Student: What surface of the target does the binder cover?

Tutor: A patch of helix, strand and loops on a DUF3846 domain-containing protein from Bacillota. All structures and binding effects here are computed, not measured, and may be mistaken.

Student: The target reads: MSEKINVLLIEPGKYPKQIEIEDTLEAMQETVGGYIEEYMPFDDEVAIVCNEEGKMNGAELNRAIYSNDKEILDIIAGKFFIAYAPIESESFLSMPKDLMKKYEDKFRYPERFYQTDKGIEAKAYKPISKDMER

The starting 66-residue minibinder reads: SAVEDAVEYFENVARQYNAGDPEFLRYHVDKLRRRIEYLARSGASDEELHEFAIRAAEKFRERFGQ

This is the structural model for those sequences.
């Protein structure tokens, strides 16, 4: 049996969701909808796992990744998830509770992207829910 | 660069064990690259990067070698 890990799923237009996936290439590919790309832009030992072809395939822009100076380093297209990736471990692992909460807060609100005179800007927004339409 | 040299070392070793599945090879090389990039950004020396790649290649060989 493959091991299951708890990761943080980030989808365009939605709040983050904690999910459980199998620690297999196939499960990760299904989660992001294609071949995966990994990178580690944060100081924590966590990895973003996303669709390597998302921008080329025209997937919806999801979230910006910001520098410490609050400049956009990258914009991720399509679904992605965040997994614990300690340097000594070849495998992704379940997100520790503190990191799960930290990154859930960091990515809490979906973003819209706008072309401006100074480049692309992102604005967070609260998605419409069933409760809001009552 | 020391990062690319370390990644290349690992990739050359890994390719010997899985030339027939490029997706599997790419997956492991990409993971190793991101670990090495993180280490470099965190101040690891060139020697530390190469030693990390050597150990990673040994673990890969043990796990997938035949």
């Amino acid at each position: 049996m493959s091991e299951k890990i708890n990761v943080l799923l980030i989808e365009p237009g939605k709040y983050p969701k904690q999910i459980e996936i199998e620690d297999t290439l196939e499960a990760m590919q299904e989660t992001v909808g294609g071949y995966i790309e990994e990178y580690m832009p944060f100081d924590d030992e966590v990895a973003i796992v996303c669709n390597e072809e998302g921008k080329m395939n025209g997937a919806e822009l999801n979230r910006a990744i910001y520098s410490n100076d609050k400049e956009i380093l990258d914009i991720i297209a399509g679904k992605f998830f965040i997994a614990y990736a300690p340097i000594e471990s070849e495998s992704f692992l379940s997100m520790p509770k503190d990191l799960m909460k930290k990154y859930e807060d960091k990515f809490r609100y979906p973003e819209r992207f706008y072309q401006t005179d100074k480049g692309i800007e992102a604005k967070a927004y609260k998605p419409i829910s069933k409760d809001m339409e009552r | 660069s020391a990062v690319e040299d370390a990644v290349e070392y690992f990739e050359n070793v890994a390719r010997q064990y899985n030339a027939g599945d490029p997706e599997f090879l790419r997956y492991h090389v990409d993971k190793l690259r991101r670990r090495i990039e993180y280490l470099a950004r965190s101040g690891a020396s060139d020697e530390e990067l190469h030693e990390f790649a050597i150990r990673a290649a040994e673990k890969f060989r043990e796990r997938f070698g035949q």

The start has no reliable pose, so its contacts are unknown. Is Tyr27Gln, in binder helix 2, predicted to weaken or strengthen binding?

Tutor: Weaken it, so the start remains the running best. This variant cannot be placed confidently either, leaving no contacts to explain why.

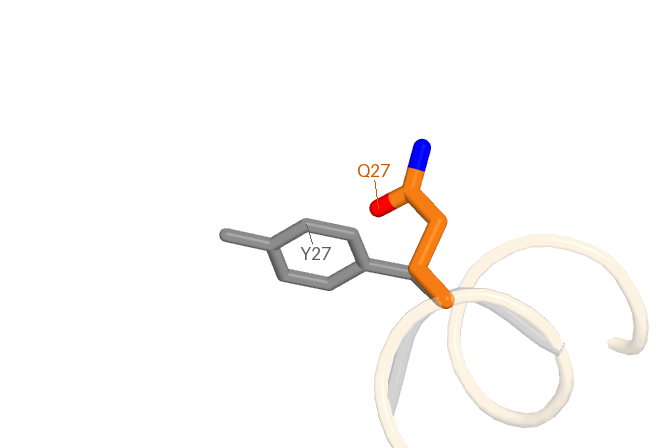
Tyr27Gln, with the old binder overlaid on the new pose: old side chain gray, new orange, and target residues, blue elsewhere, too distant to draw. In every panel, a dashed line is a polar contact in that particular model; some don't hold up in repeat predictions, and the text doesn't count them.

Student: Would Arg34Ala, also in helix 2, tighten or loosen the modelled grip?

Tutor: Tighten it greatly, making this the running best. Ala34 rests against target Glu38 and Met40. Arginine is probably too bulky for so close an approach.

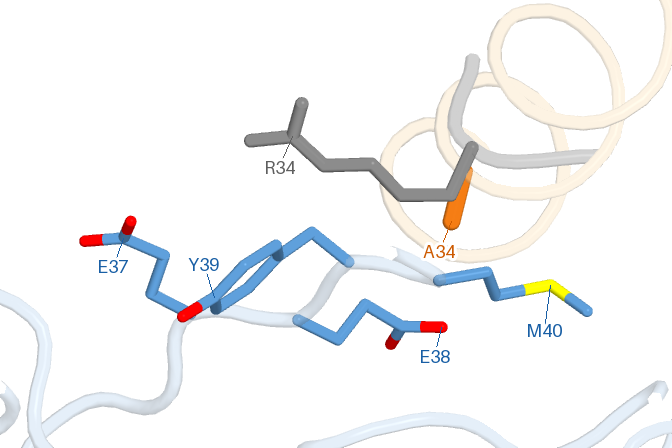
Arg34Ala beside target Glu37, Glu38, Tyr39 and Met40.

Student: Binder Arg41, in helix 2, touches target Pro41 and hydrogen-bonds to the backbone of Met40 and Phe42. Could you say whether Arg41Val is favourable?

Tutor: No, it is predicted to be unfavourable. Valine makes no lasting contact, presumably lacking the reach and the side-chain hydrogen-bond donors this loop needs.

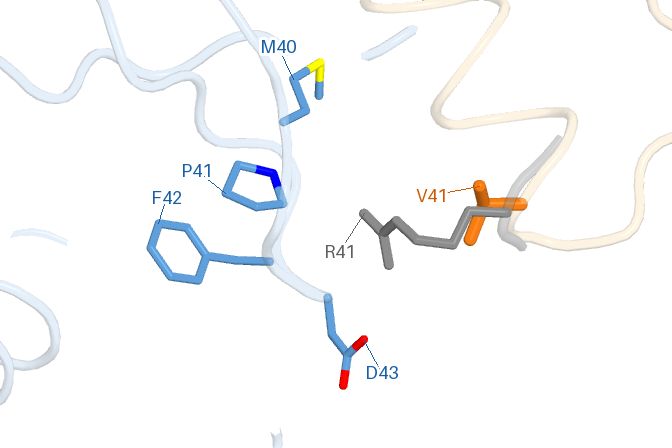
Arg41Val with target Met40 through Asp43.

Student: Binder Tyr27 now lies against target Leu25, Met28 and Ile36. Which better describes Tyr27Ser: stronger than the running best, or weaker?

Tutor: A weaker predicted binder. Serine keeps only Leu25, and binder Arg35 loses target Ala85 and Ser91. A large ring seems to cover this hydrophobic patch better.

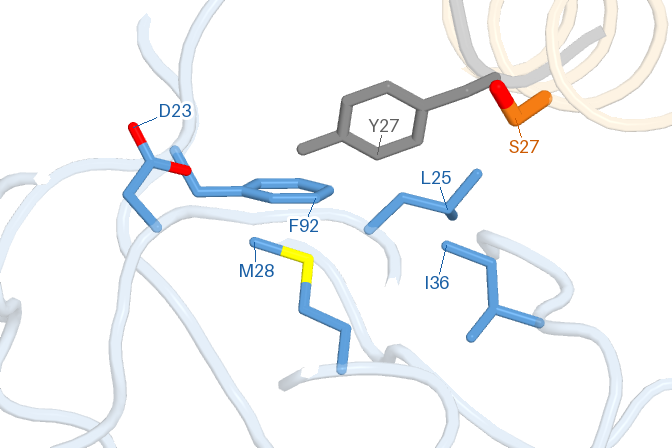
Tyr27Ser with target Leu25, Met28 and Ile36.

Student: Binder Ser42, in helix 2, has no steady partner, and Ala56, in helix 3, grazes target Glu90. Does Ser42Lys+Ala56Met weaken or strengthen binding?

Tutor: It strengthens predicted binding, and both swaps carry forward. Lys42 forms a salt bridge with target Asp43, while Met56 lies along target Glu88, Ser89 and Glu90. Charge pairing and added packing may each help, but this variant cannot separate them.

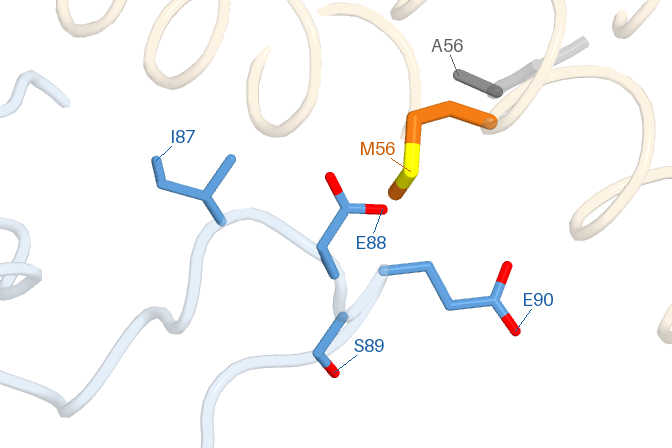
Ala56Met beside target Ile87 through Glu90.

Student: Binder Lys31, in helix 2, touches target Glu38 and Phe92, with hydrogen bonds involving backbone to Glu38 and Glu90. Would Lys31His tighten or loosen the grip?

Tutor: Loosen it, by prediction. Histidine keeps those partners and adds target Ser91, but binder Asp30, Arg35 and Met56 each lose a contact. Perhaps the stiff, mostly neutral ring suits these acidic surroundings less well.

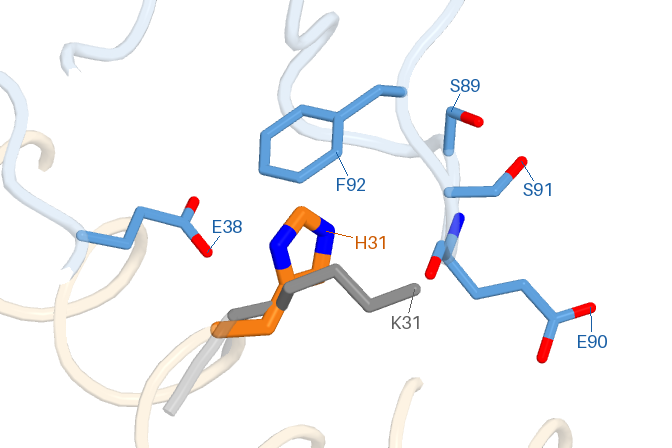
Lys31His among target Glu38, Glu90, Ser91 and Phe92.

Student: Binder Arg63, in helix 3, salt-bridges target Glu90 and hydrogen-bonds to Ser91. Is Arg63Lys a favourable swap?

Tutor: It is predicted to be neutral, so arginine stays. Lysine keeps both interactions, suggesting that either long, positive side chain serves.

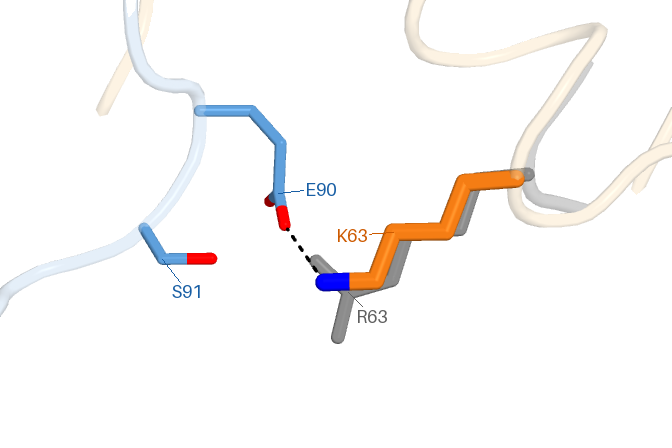
Arg63Lys with target Glu90 and Ser91.

Student: Binder Tyr27 covers target Leu25, Met28 and Ile36, while Asp30, one turn along, touches target Glu38. Is Tyr27His+Asp30Leu a stronger binder or a weaker one?

Tutor: A weaker one, as modelled. Leu30 still touches Glu38, but His27 loses Ile36. Poorer coverage would echo the serine variant, though either swap could be responsible.

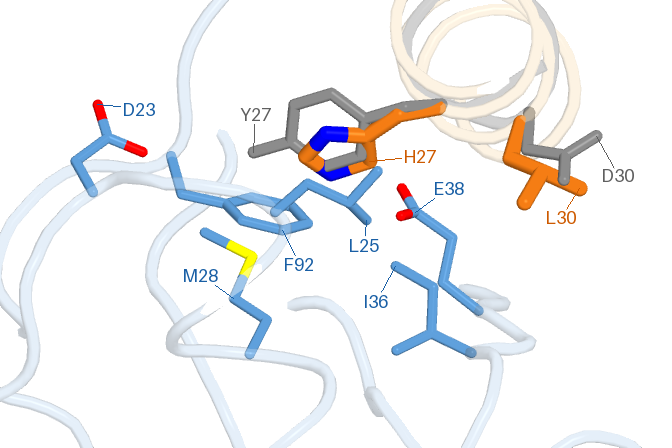
Tyr27His+Asp30Leu with target Leu25, Met28, Ile36 and Glu38.

Student: In binder helix 2, Glu23 brushes target Leu25, Gln29 and Tyr35. Binder Arg35 presses against target Ala85 and Ile87 and hydrogen-bonds to the backbone of Pro86, Ser89 and Ser91. Does Glu23Arg+Arg35Phe weaken or strengthen binding?

Tutor: It sharply weakens predicted binding. Arg23 meets target Tyr35, and Phe35 meets target Met40, Ala85 and Ile87 but forms none of those hydrogen bonds. Their loss is a plausible cause, although the swaps come together.

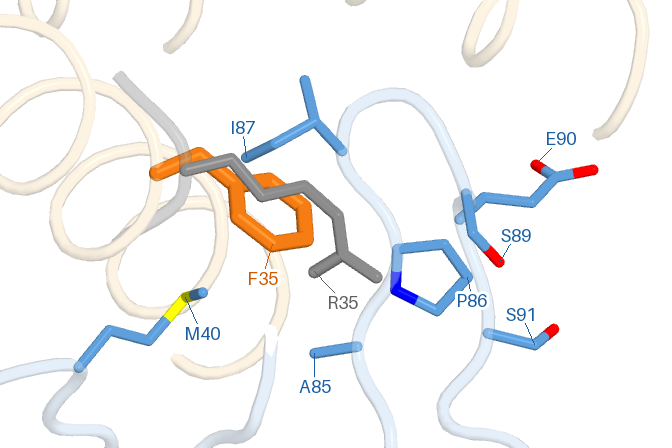
Arg35Phe with target Met40, Ala85, Pro86, Ile87, Ser89 and Ser91.

Student: Binder Arg41 now salt-bridges target Asp43 besides holding the nearby backbone, and binder Met56 covers target Glu88 through Glu90. Would Arg41Val+Met56Thr tighten or loosen the grip?

Tutor: Loosen it greatly, in the prediction. Val41 has no stable partner, and Thr56 only skims Glu90. Valine is already unfavourable alone, and shortening both side chains probably releases two target loops at once.

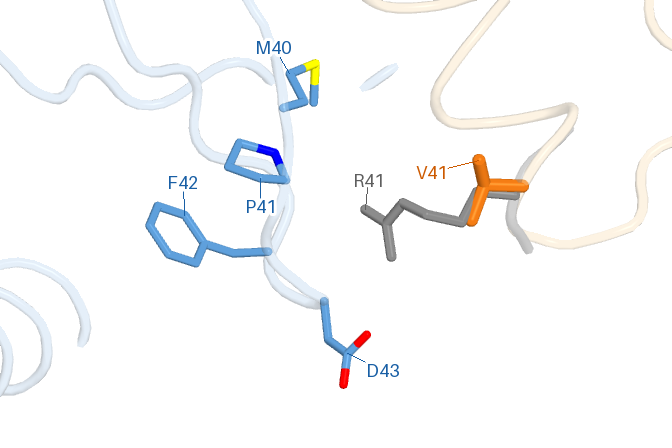
Arg41Val near target Met40, Pro41, Phe42 and Asp43.

Student: Binder Tyr38, in helix 2, sits against target Met40, Asp43, Glu45 and Ile87, hydrogen-bonding to Asp43's backbone. Could you say whether Tyr38Phe is favourable?

Tutor: Neither favourable nor harmful, as computed, so tyrosine stays. Phenylalanine loses the hydrogen bond but keeps the packing and adds target Asp44. The ring apparently matters more than its hydroxyl.

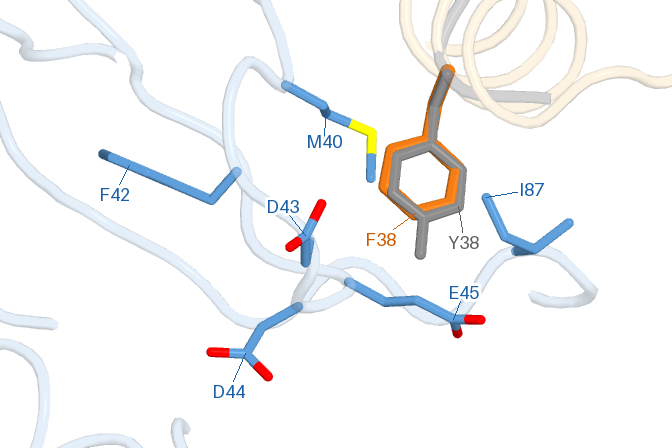
Tyr38Phe among target Met40, Asp43, Asp44, Glu45 and Ile87.

Student: With binder Met56 lying along target Glu88 through Glu90, is Met56Glu stronger or weaker than the running best?

Tutor: It is predicted to be weaker. Glu56 gives up that packing and brings negative charge near target Glu88, which probably repels it.

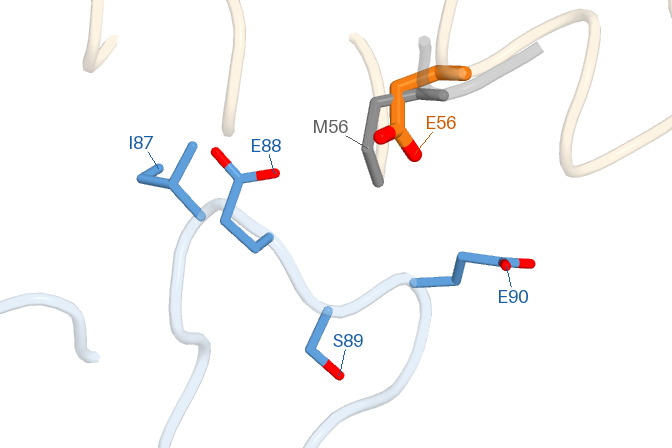
Met56Glu beside target Ile87 through Glu90.

Student: Binder Lys42 pairs with target Asp43. Does Lys42Asn weaken or strengthen binding?

Tutor: It weakens modelled binding. The shorter, neutral asparagine finds no steady contact, suggesting that lysine's salt bridge contributes in its own right.

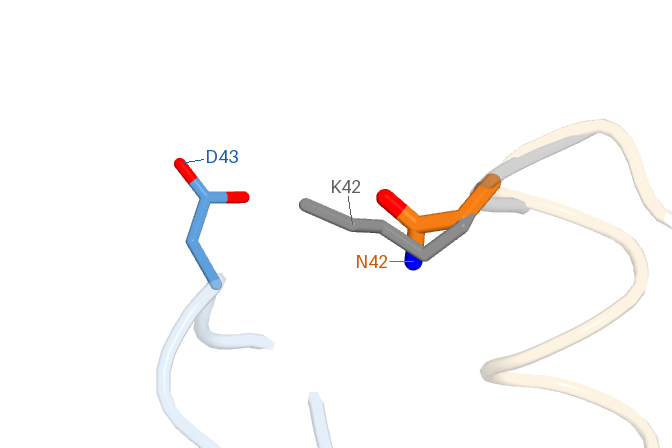
Lys42Asn with target Asp43.

Student: Binder Arg35 holds the target loop from Ala85 to Ser91. Would Arg35Lys tighten or loosen the grip?

Tutor: Neither, likely; the prediction is about level, and arginine stays. Lysine still touches target Ala85 and Ile87, and bonds to the backbone of Pro86, Ile87 and Ser89. Its amine seems an adequate replacement donor for backbone carbonyls.

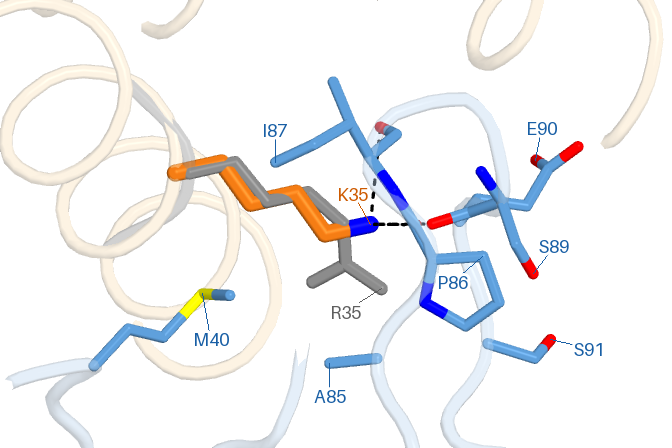
Arg35Lys with target Ala85, Pro86, Ile87 and Ser89.

Student: Against that same loop, is Arg35Leu favourable?

Tutor: No, it is predicted to be strongly unfavourable. Leucine touches target Met40 and Ile87, but its side chain cannot hydrogen-bond. This single swap suggests that hydrophobic packing cannot replace a positive donor here.

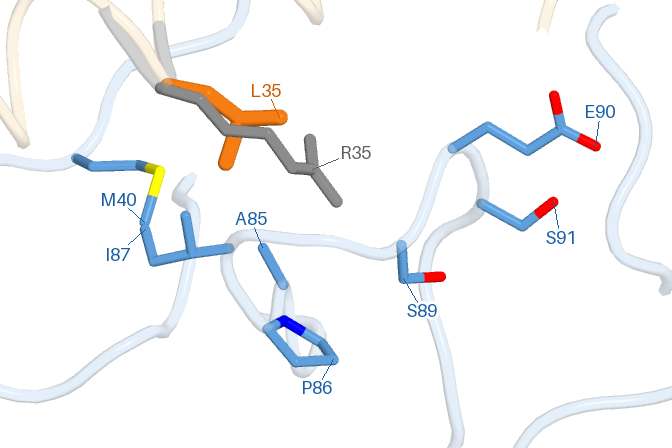
Arg35Leu with target Met40, Pro86, Ile87, Ser89 and Ser91.

Student: Binder Asp30 touches target Glu38. Which describes Asp30Lys, a stronger binder or a weaker one?

Tutor: Neither; it is expected to bind equivalently, so aspartate stays. Lysine salt-bridges target Glu37 and Glu52 and bonds to Ile36's backbone. However, binder Lys31 loses its backbone hydrogen bond with target Glu38, and binder Met56 loses target Ser89, so gains and losses may cancel.

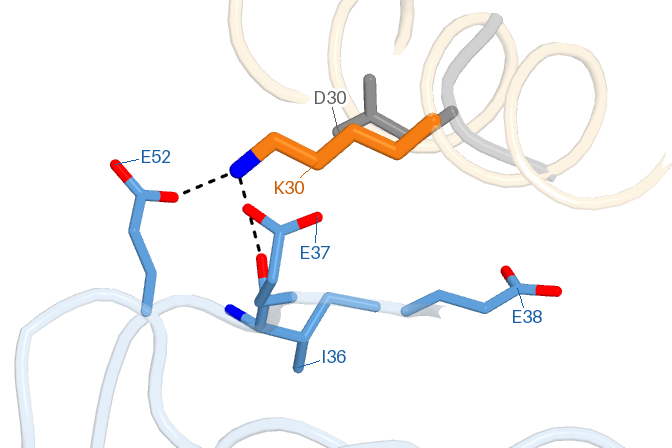
Asp30Lys among target Ile36, Glu37, Glu38 and Glu52.

Student: Binder Arg63 engages target Glu90 and Ser91. Does Arg63Tyr weaken or strengthen binding?

Tutor: It weakens computed binding. Tyrosine holds neither partner. Since lysine is tolerated, the missing feature is probably positive charge on a flexible chain.

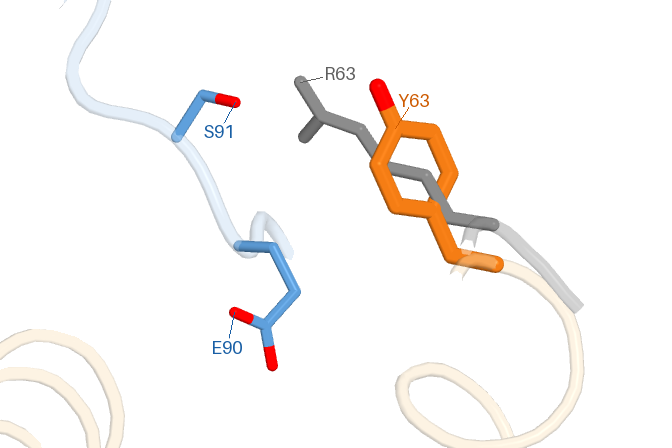
Arg63Tyr with target Glu90 and Ser91.

Student: Binder Phe24, in helix 2, has no consistent target contact. Would Phe24Leu tighten or loosen the grip?

Tutor: Tighten it, by prediction, giving a new running best. Leucine only grazes target Leu25, but binder Glu23 now settles against Leu25 and hydrogen-bonds to target Gln29. The benefit may be indirect, through better seating of this end of the helix.

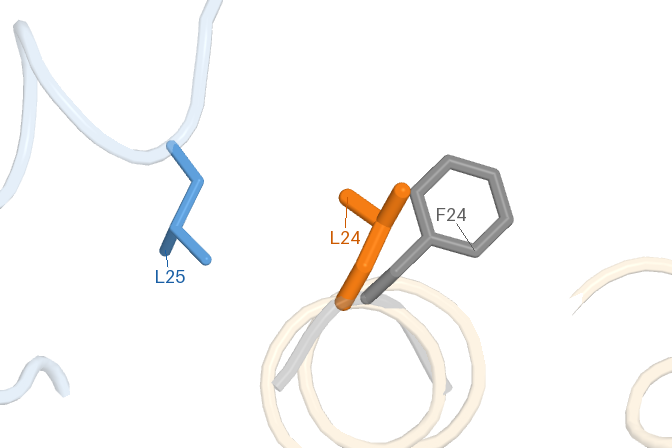
Phe24Leu near target Leu25.

Student: In this running best, Met56 still covers target Glu88 through Glu90. Is Met56Glu favourable here?

Tutor: No, the prediction is again unfavourable. Glu56 now sits near target Glu90, and binder Lys31 and Arg35 each lose a hydrogen bond, though Arg35 gains another. Repulsion and lost packing remain the likely reasons.

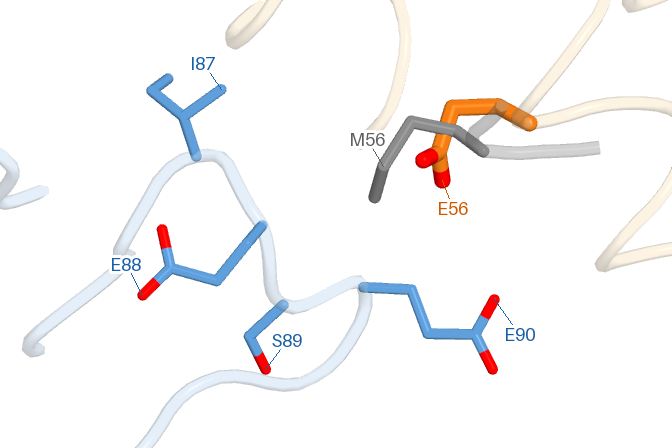
Met56Glu with target Ile87, Glu88, Ser89 and Glu90.

Student: Which design ranks best overall?

Tutor: The one carrying Phe24Leu+Arg34Ala+Ser42Lys+Ala56Met. It has a confidently modelled interface and is predicted to bind far better than the start.

Its sequence is: SAVEDAVEYFENVARQYNAGDPELLRYHVDKLRARIEYLARKGASDEELHEFAIRMAEKFRERFGQ

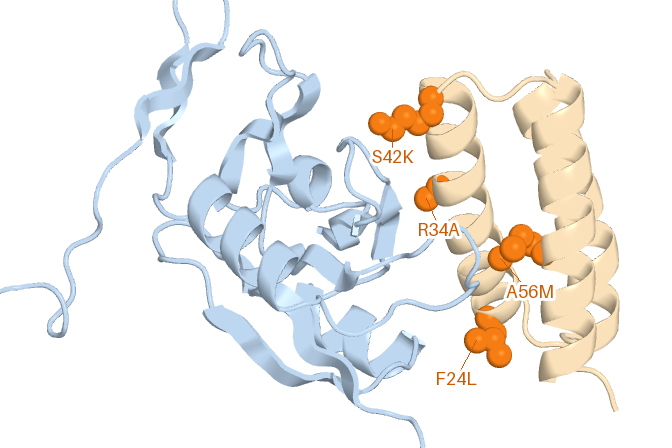
The whole final complex, target pale blue and binder pale orange, with side chains differing from the start as orange spheres.

Student: What does this target want from a binder?

Tutor: The predictions favour close packing along helix 2, with positive side chains reaching the target's acidic loops. For packing, they prefer small alanine over arginine at binder position 34, tyrosine at 27 over the hydrophobic patch, an aromatic ring at 38 and leucine at 24, supported by methionine at 56 in helix 3.

For polar contacts, they favour arginine or lysine at binder position 35 and arginine at 41, both bonding to target backbone. They also favour lysine at 31, lysine at 42 facing target Asp43, and arginine or lysine at 63 facing target Glu90. Extra salt bridges do not always pay, as binder position 30 shows.

They disfavour smaller polar residues at 27, negative charge at 56, and the loss of the positive side chains, especially a hydrophobic replacement at 35.